Substitutions in a nanobody designed against UPF0237 protein CLMAG_52850

The target was the bacterial UPF0237 protein CLMAG_52850.

Target sequence: MKSFVTVLGNDKVGIIHEVTSVLSKNNVNILDINQTLLEGYFTMVMLVDLSKMEIDFTELKDKLESKANEIEVSIKIQRADIFNSMYKI

Starting nanobody, numbered sequentially along the chain: DVQLVESGGGVVQPGGSLRLSCVASGYTGSFSTMGWYRQAPGKEREKVAHIVILNRPFYADSAKGRFTISRDESKNTVYLQMNSLRPEDTAAYYCRARALRGGALYWGQGTLVTVSS

Predicted complex (target, then binder):
């Protein structure tokens, strides 16, 4: 099971570390990362694999929301199967 | 040069409502975060709510379900709608904004909210 994690915020030290720490502590593997800075916006999209995580999706979403609150960024997680369904003809 | 000016504070009875506003002037860029903090007499300043990019709000437990933060980016203004006010909400309320570029923090001077019967 795959999901996209999207992070938006001001560019500051440690955003990648803080977000990836939540993922690694819950056995979520990162398959791909795209990070860029645009006009001072930190933007990052990760494709992640949830197949081995020991918590459910709602728990992961809550942990990411708690982290977003702490570091004052926007974090969104969406299941990739939604995008796959929209992609198929 | 950058100034945050709060308004909307006052005296209200328990169960009442107030809407706080904070206008930022002297800054031409965007703020990545705007928020509200409060400090009651003899207590430390605490976060009430903040709002980040894409208007994503976060609330302290004491504010959830009663307060709503919003912003108008065209006016560099952040609001706090406070409903079902309690005596425990009595405090000075401060606006805070973080500049997108450079990450500088700015604080307002505060507006007093008193909830008493």
């Amino acid at each position: 099971m795959k999901s996209f994690v999207t992070v938006l915020g001001n560019d500051k030290v440690g955003i990648i570390h803080e977000v990836t720490s939540v993922l690694s502590k819950n056995n979520v593997n990162i398959l791909d990362i795209n990070q860029t800075l645009l006009e001072g916006y930190f933007t990052m999209v990760m494709l992640v694999d949830l197949s081995k995580m020991e918590i459910d999706f709602t728990e992961l979403k809550d942990k990411l929301e708690s982290k977003a609150n702490e570091i004052e960024v926007s974090i969104k997680i969406q299941r990739a199967d939604i995008f796959n369904s929209m992609y198929k003809i | 040069d950058v100034q945050l000016v709060e308004s909307g504070g006052g005296v209200v009875q328990p169960g009442g409502s107030l809407r706080l506003s904070c206008v930022a002037s002297g800054y031409t860029g965007s703020f990545s975060t705007m928020g509200w903090y409060r400090q009651a007499p003899g207590k430390e300043r605490e976060k009430v709510a903040h709002i980040v990019i894409l208007n994503r709000p976060f609330y302290a437990d004491s504010a959830k379900g009663r307060f709503t933060i919003s912003r108008d980016e065209s006016k560099n203004t952040v609001y706090l709608q406070m409903n079902s006010l309690r005596p425990e909400d009595t405090a000075a309320y401060y606006c805070r904004a973080r500049a997108l570029r450079g990450g500088a923090l700015y604080w307002g001077q505060g507006t007093l909210v008193t909830v008493s019967s």

Nothing was tested at the bench, and all structures and effects on binding are model predictions.

The first candidate combined V52→I and F58→Q in CDR2 and ranked worse than the starting design. Binder V52 had rested against target E72, V73 and S74, and binder F58 against the helical target residues A68 and N69. The variant could not be placed on the target with confidence. Either the extra bulk of isoleucine or the exchange of an aromatic ring for a polar amide may have been responsible.

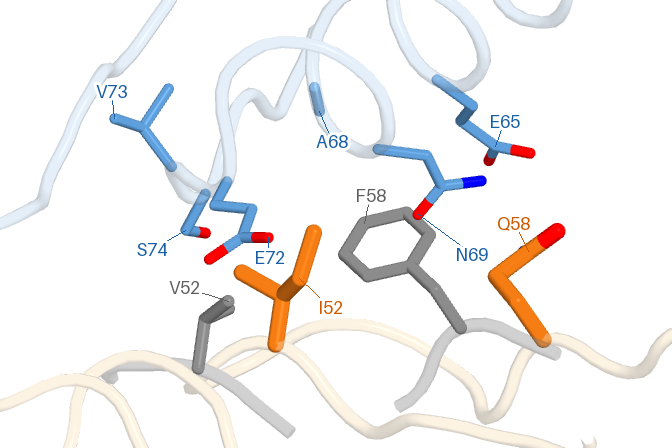
V52→I and F58→Q near target A68, N69 and E72 to S74, with old side chains in gray, new ones in orange and target residues in blue. Here and below, any dashes link polar atoms that lie close in one sampled model; the discussion ignores those that don't recur across predictions.

With I53→P, also in CDR2, computed binding went up sharply. Isoleucine had contacted target L8, G9 and Y41, and proline kept L8 and Y41. Since no contact was gained, the benefit may have come from proline stiffening the loop while still presenting a compact nonpolar surface. This candidate became the current lead.

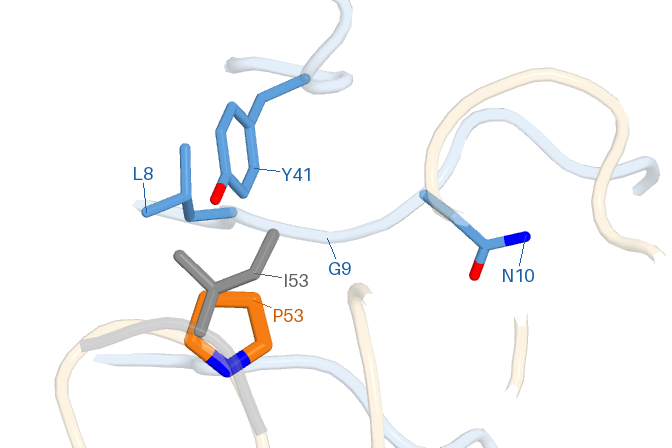
I53→P beside target L8, G9, N10 and Y41.

The CDR1 substitution T33→I underperformed the current lead by a wide margin in silico. Threonine had lain against target E72, and no reliable complex was obtained with isoleucine. A larger side chain without a hydroxyl probably suited the space next to this carboxylate poorly.

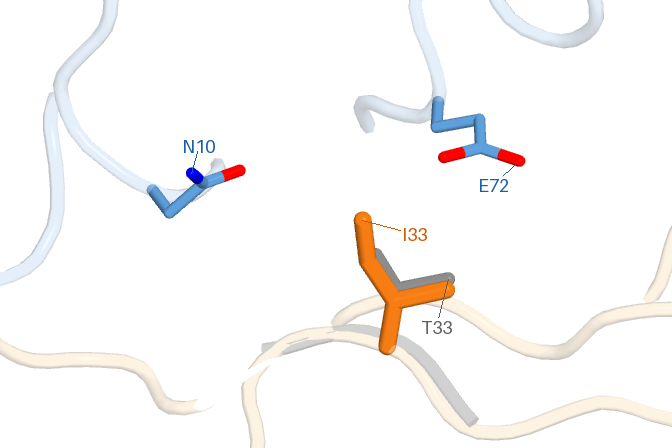
T33→I with target N10 and E72.

Pairing T33→K with R56→M in CDR2 had a strongly negative predicted effect. Binder R56 had formed a salt bridge with target E65 and hydrogen bonds to S74 and the backbone of I75, which methionine could not reproduce. Lysine at position 33 offered a charge complementary to target E72 but was much longer than threonine. The binding mode was uncertain, and the two effects could not be separated.

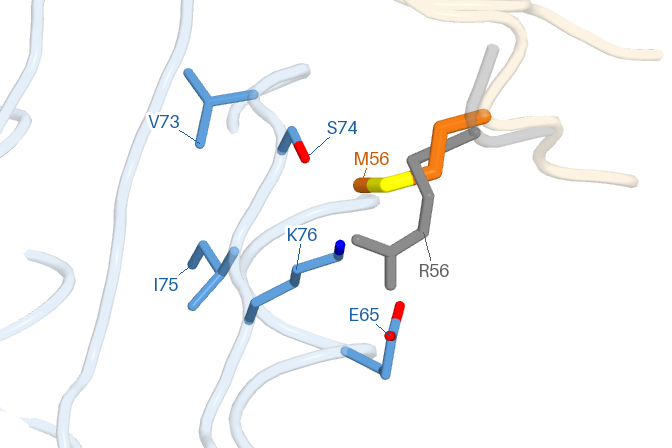
R56→M near target E65 and S74 to K76, with the variant laid onto the earlier design's pose.

A candidate carrying R56→D and, in CDR3, R101→W ranked far worse. Aspartate gave up the salt bridge to target E65, formed one with K76 and kept a hydrogen bond to S74. Tryptophan settled against target G40, where arginine had only grazed E39 and G40. Elsewhere, binder T33 and V52 lost contact with target E72, and binder F58 with A68, suggesting that the new interactions came at the expense of the central fit.

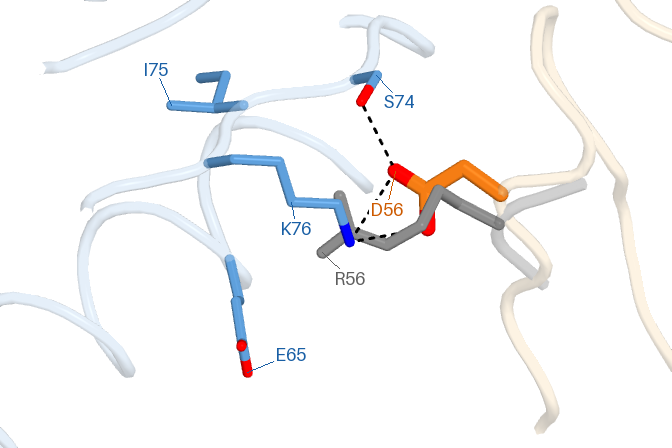
R56→D with target E65, S74, I75 and K76.

Together, the CDR2 substitutions L54→S and F58→G were expected to reduce affinity severely. Leucine had covered target L8, and phenylalanine had covered A68 and N69. No dependable pose emerged, plausibly because nonpolar surface had been stripped from two parts of the interface at once.

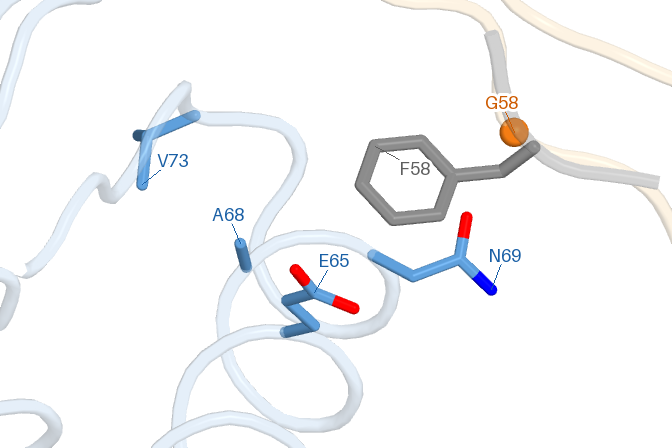
F58→G beside target E65, A68, N69 and V73.

Computed binding fell steeply with R96→H in CDR3. Arginine had made a salt bridge with target E72, as had K47 of the binder framework, and the histidine variant had no well-defined placement. Histidine is shorter and mostly uncharged at neutral pH, so it probably could not maintain the pairing.

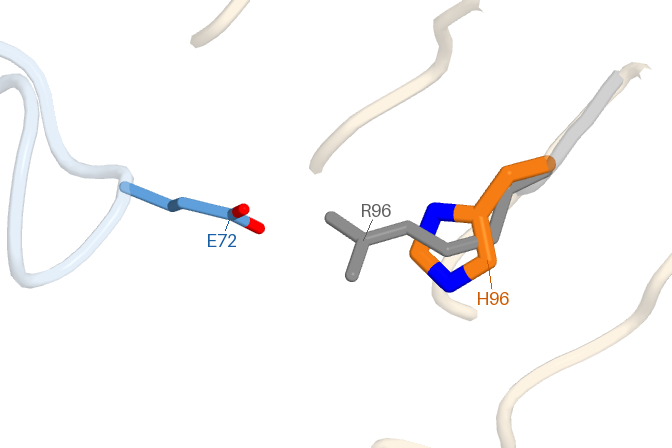
R96→H and target E72, with the variant superimposed on the earlier design's pose.

The combination of F58→D and R101→P also underperformed heavily in silico. The model did not settle on a complex. Aspartate replaced the ring that had covered target A68 and N69 with a negative charge near target E65. Binder R101 had made little contact, but proline could have distorted CDR3, so either substitution may have contributed.

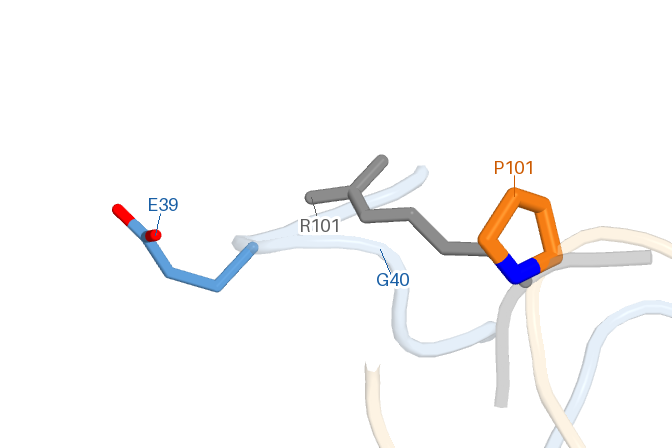
R101→P near target E39 and G40, with the variant laid onto the earlier design's pose.

R56→K alone left the ranking essentially unchanged. Lysine preserved the salt bridge with target E65 but not the hydrogen bonds to S74 and the I75 backbone, which therefore appeared dispensable. The current lead, still carrying only I53→P, was retained.

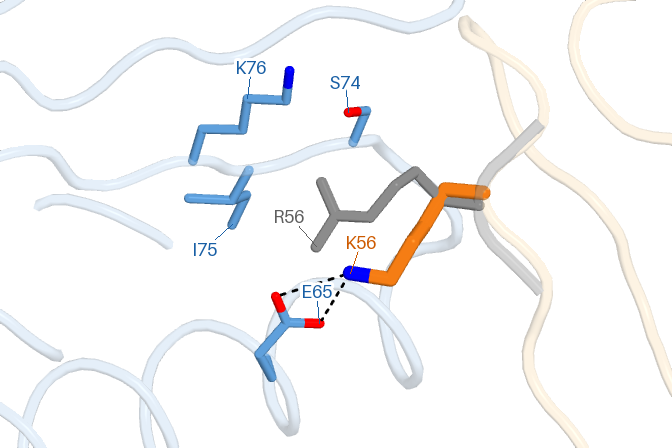
R56→K with target E65, S74, I75 and K76.

For P53→G with F58→M, the predicted effect was strongly negative. Glycine lost target L8 and only brushed Y41, while methionine contacted E65 and N69 in place of A68 and N69. The surrounding interface also rearranged. Binder T33 gained a hydrogen bond to target E72, binder K47 traded its E72 salt bridge for a hydrogen bond to the N69 backbone, and binder V52 separated from E72. Binder R56 replaced L54 against target L8. A more flexible CDR2 could explain this shift, although the methionine may have shared in it.

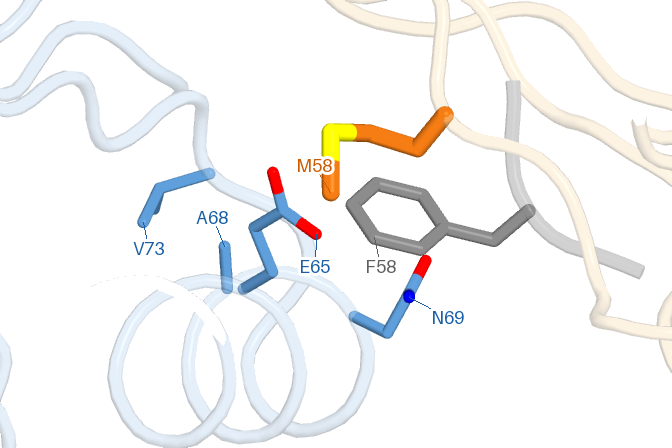
F58→M beside target E65, A68, N69 and V73.

The CDR1 substitution S32→G outperformed the current lead in silico. Serine had sat against target N10, and glycine made only slight contact there. The neighboring binder residue T33, however, gained hydrogen bonds to N10 through both its backbone and its side chain, and to the backbone of target E72. Removing the serine side chain apparently gave the loop the room or freedom to bring T33 into position. The candidate, with I53→P and S32→G, became the current lead.

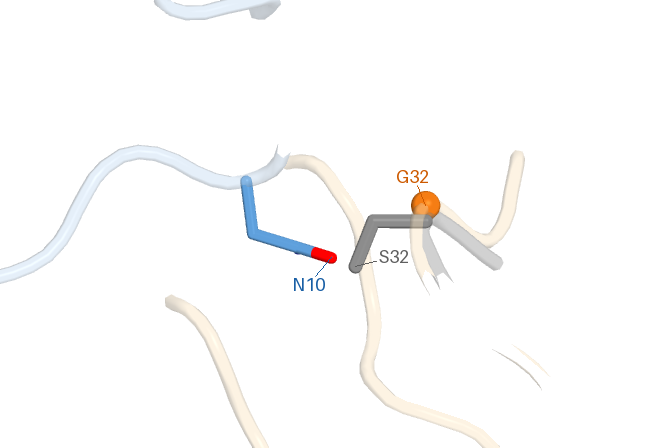
S32→G next to target N10.

L100→G in CDR3 was expected to reduce affinity substantially. Leucine had been seated against target G40 and Y41, whereas glycine only skimmed N10 and G40. The backbone of binder F31 gained a hydrogen bond to target Y41, but binder R98 came close to the similarly charged target K12. Lost nonpolar packing was the likely cost, perhaps compounded by repulsion.

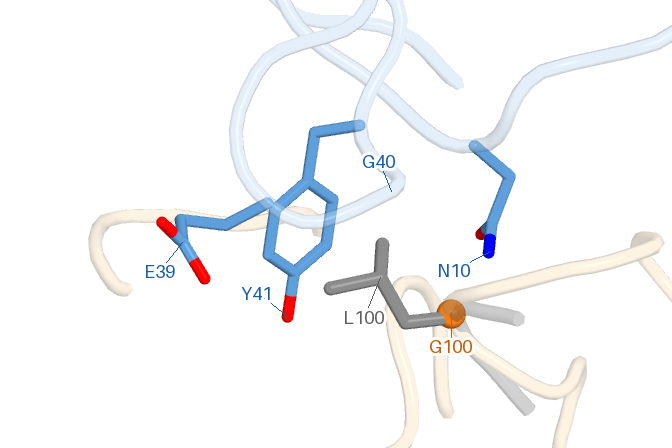
L100→G with target N10, E39, G40 and Y41.

When L100→G was combined with R98→Q, also in CDR3, the candidate again ranked far below the current lead. Glutamine contacted target N10 as arginine had, and glycine remained only marginally in touch with N10, G40 and Y41. Removing the charge at position 98 did not rescue the design, which pointed to the missing leucine as the main problem.

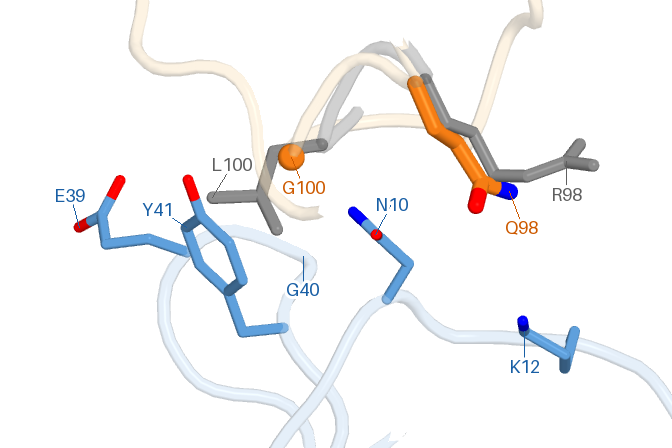
L100→G and R98→Q near target N10, K12, G40 and Y41.

Computed binding dropped markedly with F58→W. Tryptophan retained the contact with target N69 but lost A68. This substitution isolated position 58 and suggested that aromatic character was not enough, with the smaller phenyl ring fitting the helix surface better.

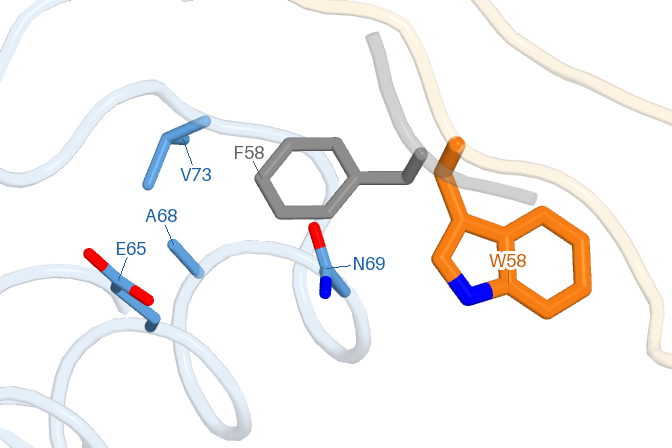
F58→W beside target E65, A68, N69 and V73.

The predicted effect of R56→Q was neutral. Glutamine exchanged the salt bridge to target E65 for hydrogen bonds to S74 and K76, and binder L100 gained contact with target N10. Position 56 thus seemed able to use either a charged or a neutral polar interaction. The substitution was not carried forward.

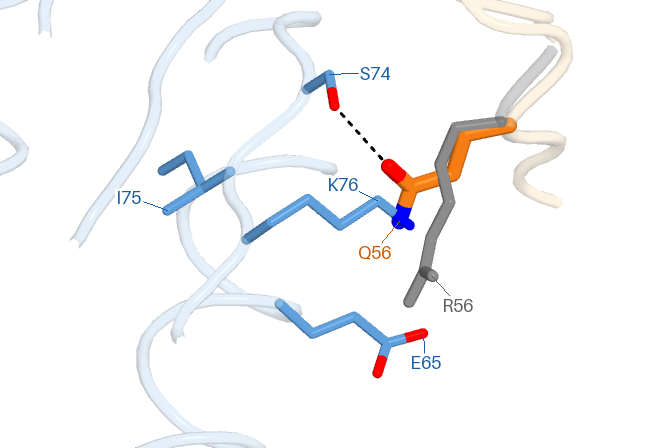
R56→Q with target E65, S74, I75 and K76.

A candidate with both P53→V and R56→Q ranked much worse. Valine touched target L8, G9 and Y41, just as proline did in the current lead. Glutamine bonded to target S74 instead of E65, binder L100 again reached N10, and binder T33 lost its hydrogen bond to the E72 backbone. Because R56→Q alone had been neutral, valine was the probable cause. Its unchanged contacts supported the inference that proline mattered for loop shape.

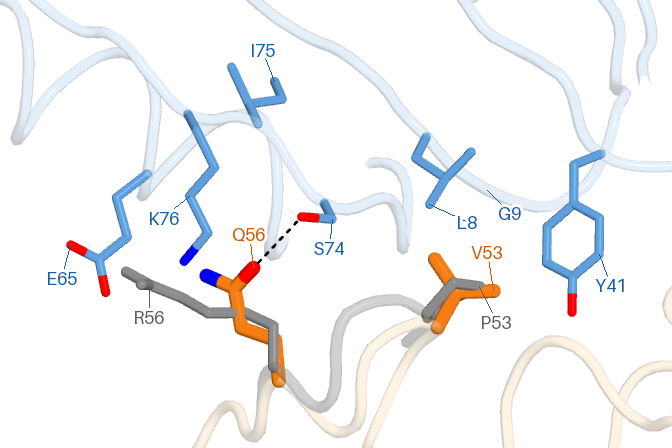
P53→V and R56→Q near target L8, G9, Y41, E65 and S74.

R56→K together with R101→K was expected to enhance affinity. Binder K56 kept the salt bridge to target E65, binder K101 made only glancing contact with G40, and binder L100 gained contact with N10. These small differences did not clearly explain the result, since the same L100 contact had appeared without benefit under R56→Q. R56→K had been neutral on an earlier lead, hinting at a role for K101, but R101→K was never tried alone. Both substitutions entered the current lead.

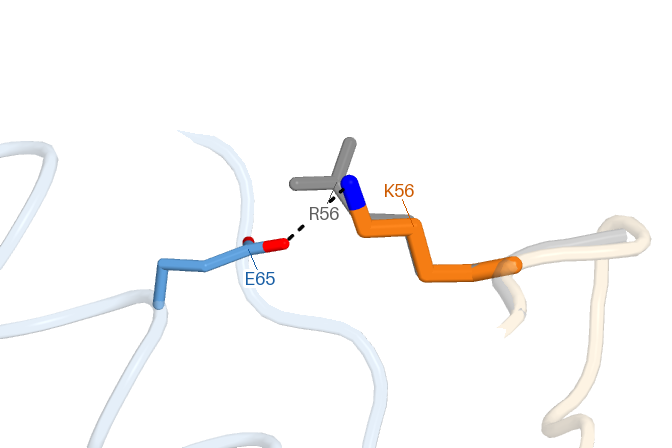
R56→K with target E65.

The reversion G32→S sent computed binding sharply down. Serine regained its contact with target N10, while binder T33 lost its hydrogen bonds to N10 and to the E72 backbone. This mirrored the earlier result and indicated that glycine served mainly to position its neighbor, so G32 was kept.

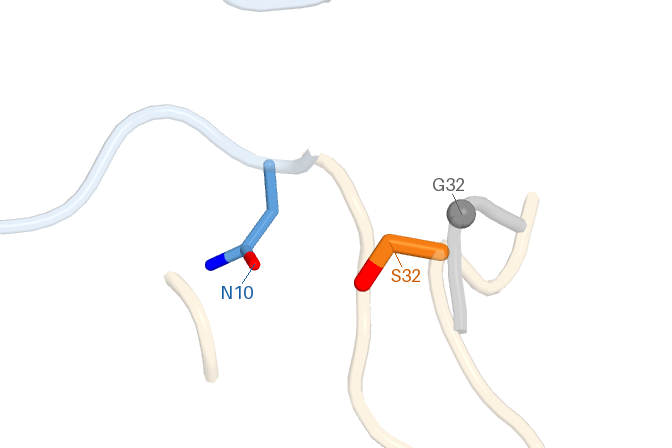
G32→S next to target N10.

The best design overall carried S32→G, I53→P, R56→K and R101→K. It ranked far better than the starting nanobody, and its interface was predicted with confidence.

Final sequence: DVQLVESGGGVVQPGGSLRLSCVASGYTGSFGTMGWYRQAPGKEREKVAHIVPLNKPFYADSAKGRFTISRDESKNTVYLQMNSLRPEDTAAYYCRARALKGGALYWGQGTLVTVSS

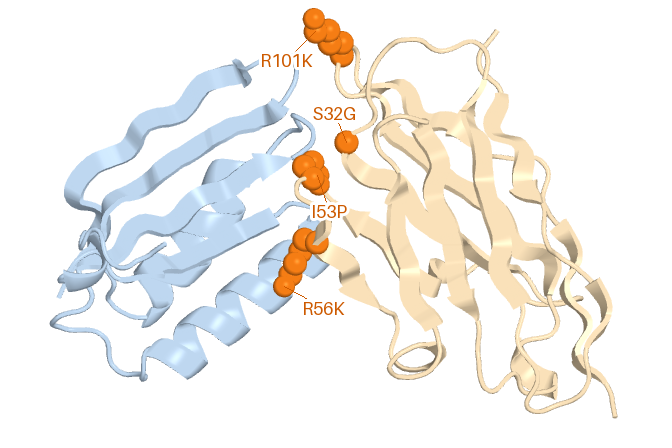
The final complex, with the target in pale blue, the binder in pale orange and side chains that differ from the start as orange spheres.

Taken together, the predictions favored a binder that surrounded target E72 and hydrogen bonded to target N10. Binder R96 and K47 supplied positive charges to E72, with H50 and V52 alongside. A small hydroxyl-bearing residue at binder position 33 linked N10 to the E72 backbone, provided that position 32 was glycine. Binder R98 and the backbone of A99 also engaged N10.

Around this polar center, the predictions favored closely fitted nonpolar side chains: proline at binder position 53 against target L8, G9 and Y41, leucine at 100 against G40 and Y41, and phenylalanine at 58 against A68 and N69. Binder L54 also covered L8, although it was never varied alone. Position 56 accepted arginine, lysine or glutamine, and lysine at 101 belonged to the best design despite little contact. The changes to avoid were a side chain at 32, bulkier residues at 33, and the loss of P53, F58, R96 or L100.